The target is a ferredoxin, a small iron-sulfur protein that carries electrons.

Target sequence: MTHVVTEACIACKHTDCVDVCPTDAFRAGKNMLVIDPDECIDCAVCVAECPVEAIYAEEDVPPDQQEYLQLNADLAPRWPVISRKKPALPEAEHWGAVRDKRAMLDPRAENEESDENQAA

Starting nanobody (VHH) sequence: EVQLVESGGGVVQPGGSLRLSCAASGFGAFIYEMYWYRQAAGIERELIASIRPSEYPTYVDSVKGRFTISRDNSENTMYLQMNSLRAEDTGLYYCATLGRLNGKLVLVWGQGTLVTVSS

Backbone model:
């Protein structure tokens, strides 16, 4: 059993949940977090910490957000570990109230662009 | 190997139109989601449009109403129709796709096609 970061996190990235995760199971993309299901110990501590209520226990994921279960598992190996809270994205309060954000998800790792292009 | 090839970039006057194509080729990976990004000089690359197999394209506000993304499922080709182009639309346009390779989800990038909007 695991926990799942769902649509509400997209474009918000409050990261309050990161500081309370005992196994550092969170991974950071450009505009969302995901939970690595292999590192999650199912403790549920992160659920109450999210200001936009983006995190669910696996069995509690809403029917219209079930795709995020696999999406978290698929993206976690690609994205860097995040173990410390960071500032939310600039317009997190606005985007926290917006629904239907799935297509806004940026699949890039948090630092992908700054790392890849600078060595040249 | 999976390859993305963009085409259709060029020089166009303000108010003009261009149609970009992104053709995906390679071994039998399923192409799941397709994206357009753009990068103007001195600015971070930004996601501007996306499309999933079952549906709704989405757009950032700066291009909504002017750009249309579409996908030809039979040819694994994505298009970006750009109308009412403005000088601030100038930049390098990249397509990207999420697909599976050997059971892993991978993000694959094209090389980019240049769009210049100028008199």
């Amino acid at each position: 059993m695991t926990h799942v970061v769902t649509e509400a996190c997209i474009a918000c990235k409050h990261t309050d949940c990161v500081d309370v995760c005992p196994t550092d199971a969170f991974r950071a993309g450009k505009n969302m977090l995901v939970i690595d299901p292999d590192e999650c110990i199912d403790c549920a501590v992160c659920v109450a910490e999210c200001p936009v209520e983006a995190i669910y226990a696996e069995e509690d994921v809403p029917p219209d957000q079930q795709e995020y279960l696999q999406l978290n598992a698929d993206l976690a190996p690609r994205w860097p570990v995040i173990s410390r809270k960071k500032p939310a994205l600039p317009e997190a309060e606005h985007w926290g109230a917006v629904r239907d954000k799935r297509a806004m998800l940026d699949p890039r790792a948090e630092n992908e662009e700054s790392d890849e292009n600078q060595a040249a | 190997e999976v390859q993305l090839v963009e085409s259709g970039g060029g020089v166009v006057q303000p108010g003009g139109s261009l149609r970009l194509s992104c053709a995906a080729s390679g071994f039998g990976a399923f192409i799941y989601e397709m994206y357009w990004y753009r990068q103007a000089a001195g600015i971070e690359r930004e996601l501007i449009a996306s499309i999933r197999p079952s549906e709704y394209p989405t757009y950032v506000d700066s291009v909504k109403g002017r750009f249309t993304i579409s996908r030809d499922n039979s040819e694994n080709t994505m298009y970006l129709q750009m109308n009412s182009l403005r000088a601030e639309d100038t930049g390098l346009y990249y397509c990207a796709t999420l697909g599976r390779l050997n059971g892993k989800l991978v993000l694959v990038w094209g090389q980019g096609t240049l769009v210049t909007v100028s008199s």

The site spans a target helix bearing Glu67 and Asp74, and a stretch of helix and loop from Arg102 to Arg108. Numbering runs sequentially along each chain and follows no antibody scheme. All structures and binding outcomes here are computed, not measured.

## R52I

Problem: Binder Arg52, in CDR2, forms a salt bridge with target Glu67 but lies against the target's positive Arg102. What does R52I do to predicted binding?

Solution: It becomes stronger, and this mutant becomes the incumbent, the best design so far. Ile52 rests against target Arg102 and Ala103. Relief from charge repulsion probably outweighs the lost salt bridge.

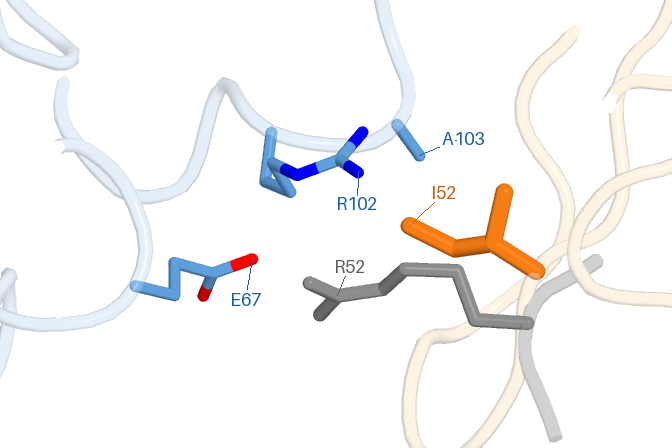
R52I, with the old side chain gray, the new one orange, and target Glu67, Arg102 and Ala103 blue. Here and below, any dashes link polar atoms that lie close in one sampled model; some don't hold up in repeat predictions, and the text doesn't count them.

## T58Y, R100Y and N102R

Problem: In CDR2, Thr58 touches target Ala103 and Met104. In CDR3, Arg100 forms a salt bridge with target Asp74, while Asn102 has no lasting contact. Do T58Y, R100Y and N102R make a better binder?

Solution: Yes, a far better one by prediction, and all three are carried forward. Tyr58 keeps the same partners, Tyr100 lies against target Asp74 and hydrogen-bonds to it, and binder Arg102 remains unengaged. The rings may cover more surface, but no mutation can be credited individually.

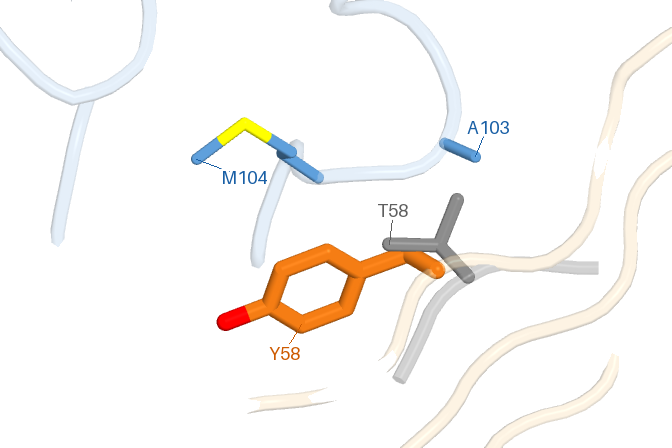
T58Y beside target Ala103 and Met104.

## E33D, P57T and L107V

Problem: CDR1's Glu33 pairs with target Arg102, CDR2's Pro57 has no stable partner, and CDR3's Leu107 touches target Pro107. Should I expect E33D, P57T and L107V to boost binding?

Solution: No, expect little change; the incumbent stays. Asp33 keeps the salt bridge, Thr57 grazes target Ala103, and Val107 meets target Arg78 and Pro107. Binder Glu55 leaves target Arg102. Opposing effects could be cancelling.

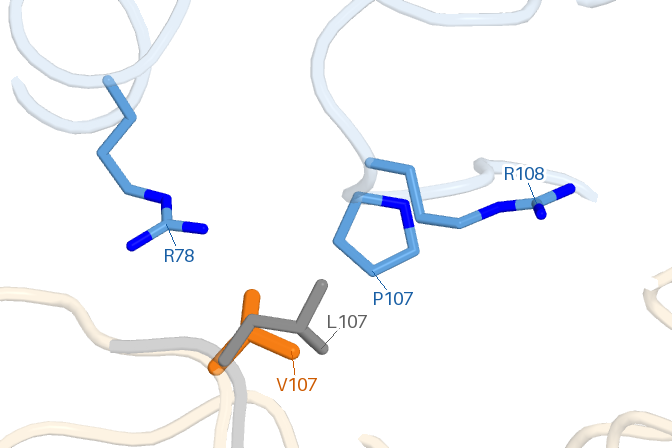
L107V with target Arg78, Pro107 and Arg108.

## F30S, E55G and L107V

Problem: CDR1's Phe30 makes no regular contact, CDR2's Glu55 leans on target Arg102, and binder Leu107 on target Pro107. Does the mutant with F30S, E55G and L107V bind less well than the incumbent?

Solution: Yes, far less well, by prediction. No reliable complex emerges, so contacts cannot show which mutation is responsible.

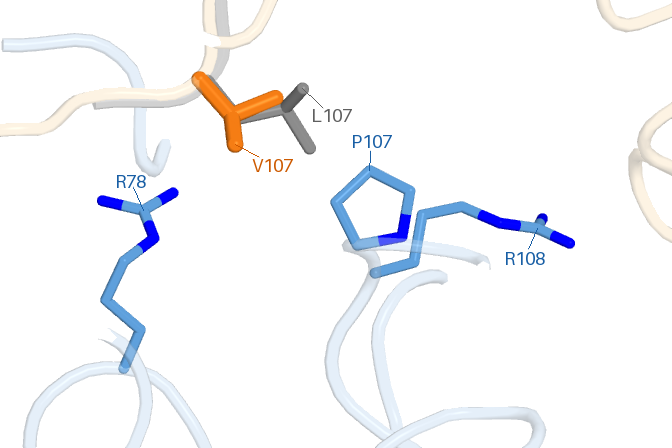
L107V laid onto the incumbent's pose, near target Arg78, Pro107 and Arg108.

## L107V

Problem: Binder Leu107 sits against target Pro107. Is L107V alone a gain or a loss?

Solution: Seemingly a large loss in predicted binding, with no dependable pose. Shorter valine may fit poorly here, although it is tolerated alongside E33D and P57T, so context appears to matter.

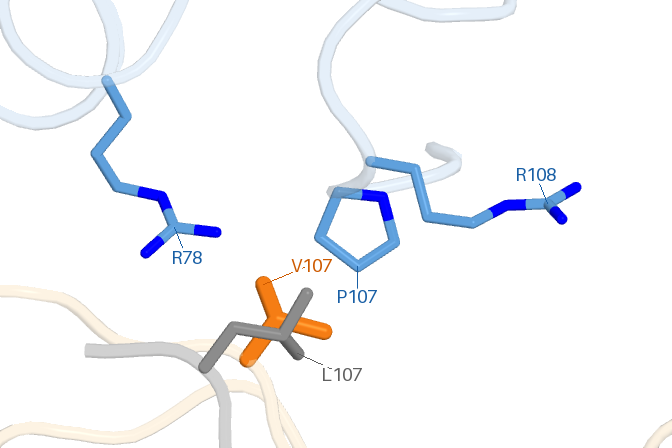
L107V near target Arg78, Pro107 and Arg108.

## Y100W

Problem: Binder Tyr100 hydrogen-bonds to target Asp74 and rests against it. Should I prioritize Y100W?

Solution: No, predicted binding falls sharply, and the binder's placement becomes uncertain. Tryptophan is bulkier and lacks the hydroxyl, so it may be unable to meet the carboxylate as tyrosine does.

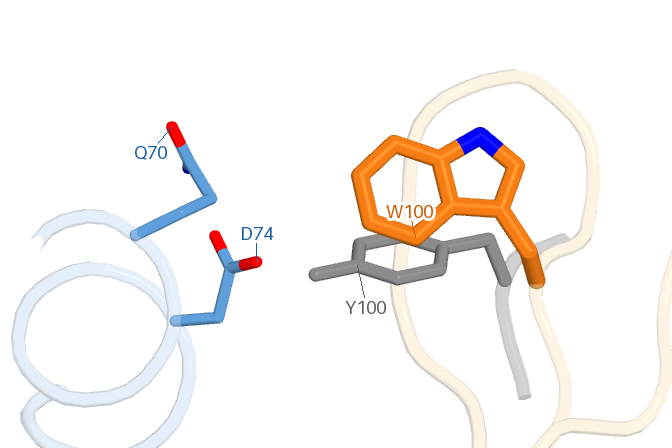
Y100W laid onto the incumbent's pose, near target Gln70 and Asp74.

## P57T

Problem: Binder Pro57 has no consistent target contact. What consequence does P57T alone have?

Solution: Essentially none for predicted binding, and the incumbent stays. Thr57 brushes target Ala103 while binder Glu55 loses target Arg102, suggesting that these contacts are marginal.

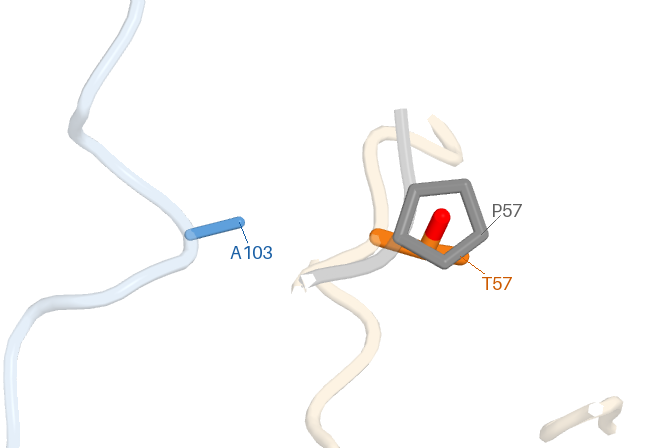
P57T beside target Ala103.

## L101V

Problem: Leu101, in CDR3, has no steady partner on the target. Does L101V make a better binder?

Solution: No, it is predicted to be about the same and is not kept. Valine also finds no partner, which probably explains the indifference.

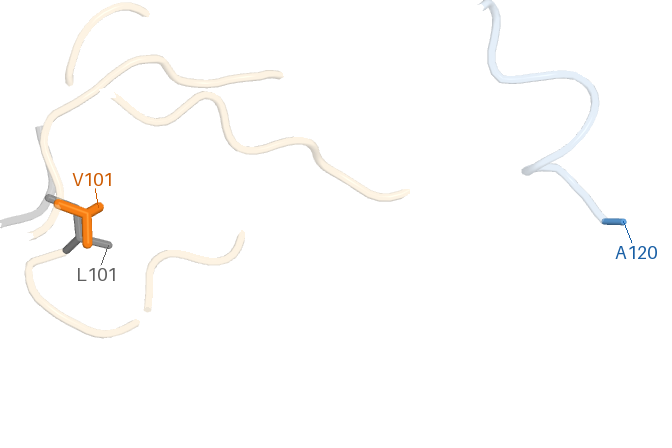
L101V with target Ala120.

## A29F

Problem: Ala29, in CDR1, makes no lasting target contact. Should I expect A29F to boost binding?

Solution: No, expect a steep decline, without a trustworthy pose. Contacts do not explain this, though the large ring might distort the loop.

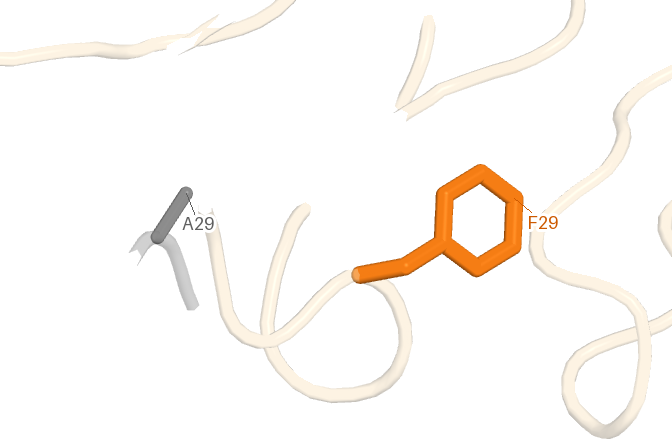
A29F laid onto the incumbent's pose, with no target residue close enough to draw.

## P53S, E55G and G99T

Problem: Binder Glu55 touches target Arg102, while CDR2's Pro53 and CDR3's Gly99 lack stable contacts. Does the mutant with P53S, E55G and G99T bind less well than the incumbent?

Solution: Yes, predicted binding is much weaker, and no convincing complex forms. Each mutation adds or removes a proline or glycine, so altered loop shape is a plausible cause.

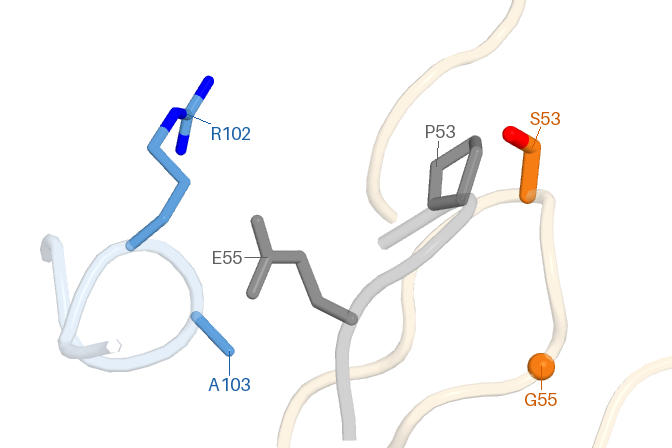
E55G and P53S laid onto the incumbent's pose, near target Arg102 and Ala103.

## Y32L

Problem: Tyr32, in CDR1, has no persistent target contact in the incumbent. Would you call Y32L a gain or a loss?

Solution: Seemingly a heavy loss in computed binding, with the pose unresolved. No lost contact accounts for it; perhaps the ring supports the binding loops.

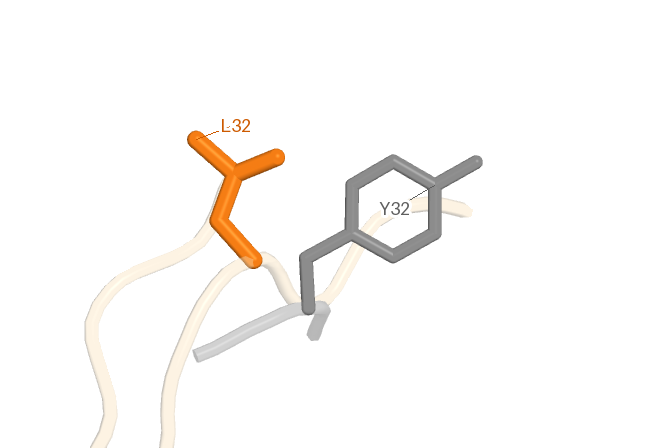
Y32L laid onto the incumbent's pose, with no target residue in drawing range.

## E55G, Y56S and L107V

Problem: Binder Glu55 touches target Arg102, its neighbor Tyr56 grazes target Ala103, and binder Leu107 meets target Pro107. Should I prioritize E55G, Y56S and L107V together?

Solution: No, predicted binding drops greatly, leaving no reliable pose. L107V alone does likewise and may be sufficient explanation.

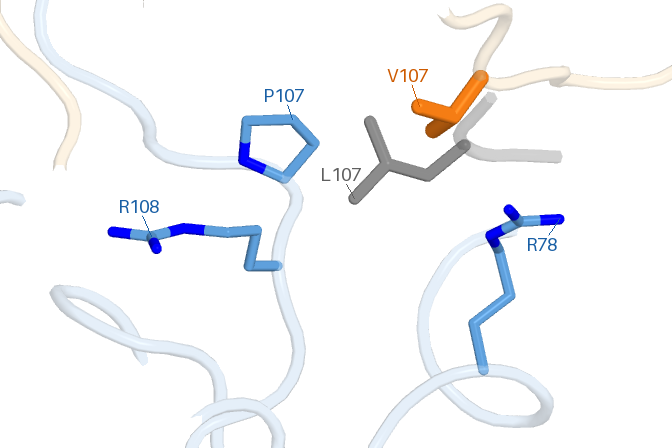
L107V beside target Arg78, Pro107 and Arg108.

## L105Q

Problem: CDR3's Leu105 lies against target Asp74 and Leu75, with a backbone hydrogen bond to target Arg78. How does L105Q affect binding?

Solution: It is predicted to become far weaker, and the binder cannot be placed with confidence. Polar glutamine is probably a poor substitute against the target's hydrophobic Leu75.

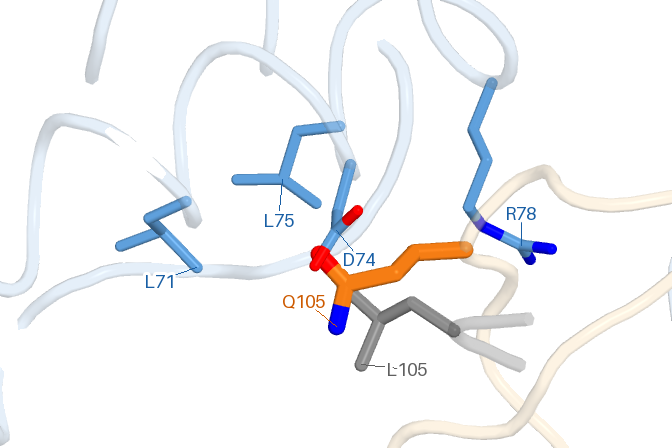
L105Q laid onto the incumbent's pose, near target Leu71, Asp74, Leu75 and Arg78.

## E33D

Problem: Binder Glu33 forms a salt bridge with target Arg102. Does E33D alone make a better binder?

Solution: Yes, by prediction it does, and this becomes the incumbent. Asp33 retains the bridge, while binder Tyr32 now hydrogen-bonds to target Glu67 and settles against it and Leu71. Binder Glu55 loses target Arg102. The shorter acid may let CDR1 approach the helix, although these Tyr32 contacts do not appear when P57T and L107V accompany it. In that mutant, E33D may instead be offsetting the cost of valine.

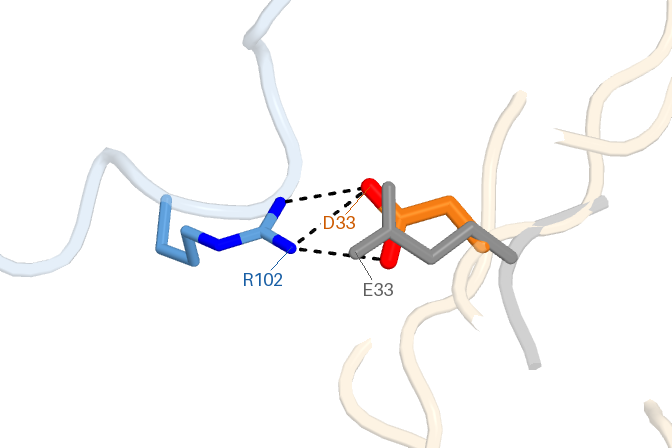
E33D beside target Arg102.

## E55G

Problem: Binder Glu55 now has no regular target contact. Should I expect a boost from E55G?

Solution: No, expect about the same binding; the incumbent stays. Glycine is likewise unengaged, so the side chain seems dispensable in this background.

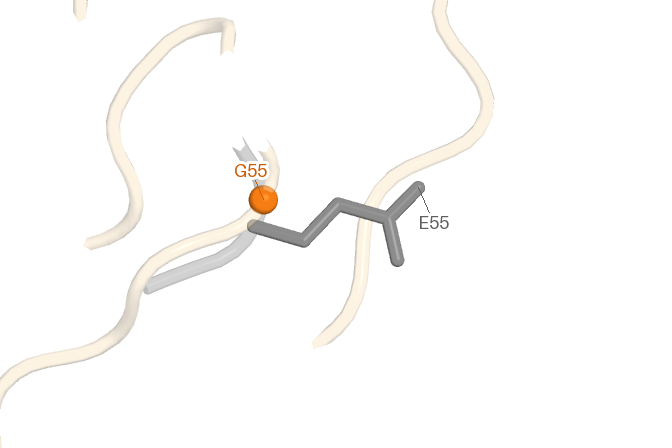
E55G, with no target residue near enough to draw.

## L101I

Problem: Binder Leu101 still lacks a stable target partner. Does the L101I mutant bind less well than the incumbent?

Solution: No, about as well by prediction, and it is not adopted. Like valine, isoleucine gains no contact, suggesting that this position tolerates similar hydrophobic residues.

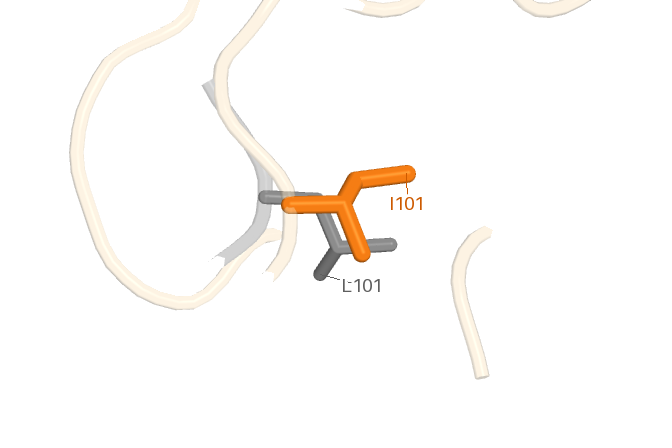
L101I, with no target residue close enough to show.

## Y56G, L105G and V106S

Problem: Binder Tyr56 skims target Asp100 and Ala103. In CDR3, Leu105 rests on target Asp74 and Leu75, and Val106 grazes target Arg78. Are Y56G, L105G and V106S together a gain or a loss?

Solution: Seemingly a large loss in predicted binding. The pose shifts, Gly105 only brushes target Arg78, and binder Tyr32 loses its helix contacts. Gly56 and Ser106 touch the target lightly. Binder Leu98 reaches target Leu75, while binder Glu55 meets target Arg102 but nears the target's negative Glu7. Losing the leucine is a likely contributor, given L105Q, but is not isolated here.

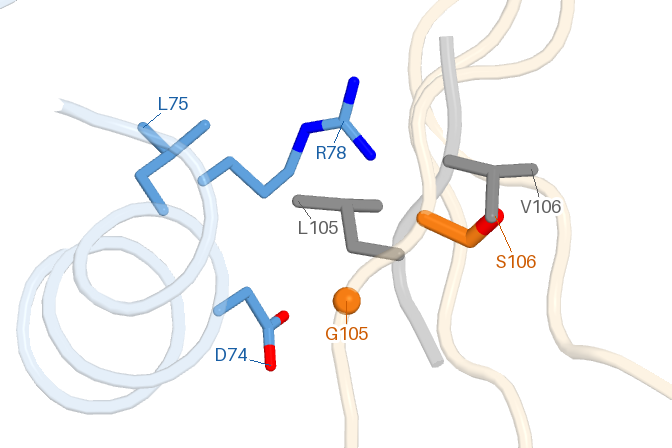
L105G and V106S with target Asp74, Leu75 and Arg78.

## Y58M, L105Y and L107W

Problem: Binder Tyr58 covers target Ala103 and Met104, binder Leu105 meets target Asp74 and Leu75, and binder Leu107 touches target Pro107. Should I prioritize Y58M, L105Y and L107W?

Solution: No, predicted binding falls steeply. Met58 keeps only target Met104, and Trp107 stays on target Pro107. Tyr105 leaves target Leu75 to lie against Gln70, Leu71 and Asp74, with a backbone hydrogen bond to the last. Binder Tyr32 loses its contacts. The larger rings may unsettle the fit along the helix, though the three effects cannot be separated.

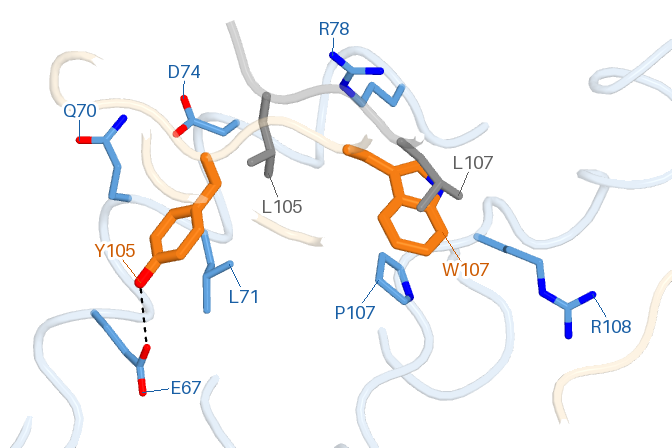
L105Y and L107W with target Glu67, Gln70, Leu71, Asp74, Arg78, Pro107 and Arg108.

## What the predictions favor

The best design is the E33D mutant, which also carries R52I, T58Y, R100Y and N102R. It is predicted to bind far better than the starting nanobody, with a confidently modelled interface.

Final sequence: EVQLVESGGGVVQPGGSLRLSCAASGFGAFIYDMYWYRQAAGIERELIASIIPSEYPYYVDSVKGRFTISRDNSENTMYLQMNSLRAEDTGLYYCATLGYLRGKLVLVWGQGTLVTVSS

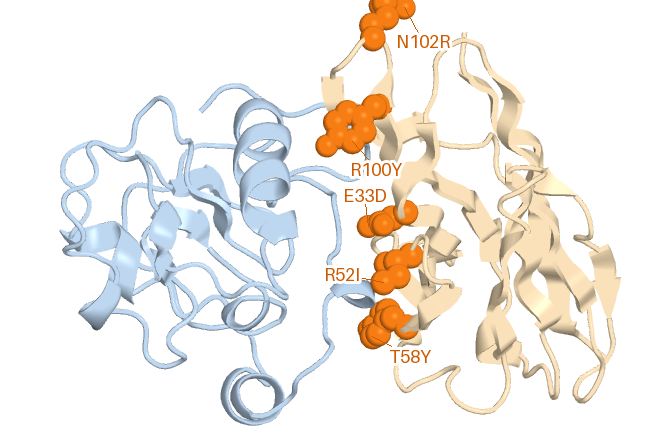
The final complex, with the target pale blue, the binder pale orange, and side chains that differ from the start as orange spheres.

Around target Arg102, Ala103 and Met104, the predictions favor a short acid at binder position 33 and a hydrophobic isoleucine at 52. Tyrosines at binder positions 58 and 100 belong to a strongly favored combination, the latter hydrogen-bonding to target Asp74. Along that helix, the predictions also favor binder Tyr32 against target Glu67 and Leu71, and binder Leu105 against target Leu75.

On the target loop, Pro107 is enclosed by binder Tyr35, Leu98 and Leu107. The binder's framework residues Tyr37, Arg45, Leu47 and Trp109 hold target Asp106 and Arg108, and binder Ser50 hydrogen-bonds to the backbone of target Ala103. Of these binder positions, only 107 is tested, and leucine is the safest choice there.

The predictions argue against arginine at binder position 52, tryptophan at 100 and glutamine at 105, and counsel caution in resizing the leucines at 105 and 107. Binder positions 55, 57 and 101 tolerate the single mutations tried, but a lack of contact does not guarantee freedom: a bulky ring at 29 is strongly disfavored.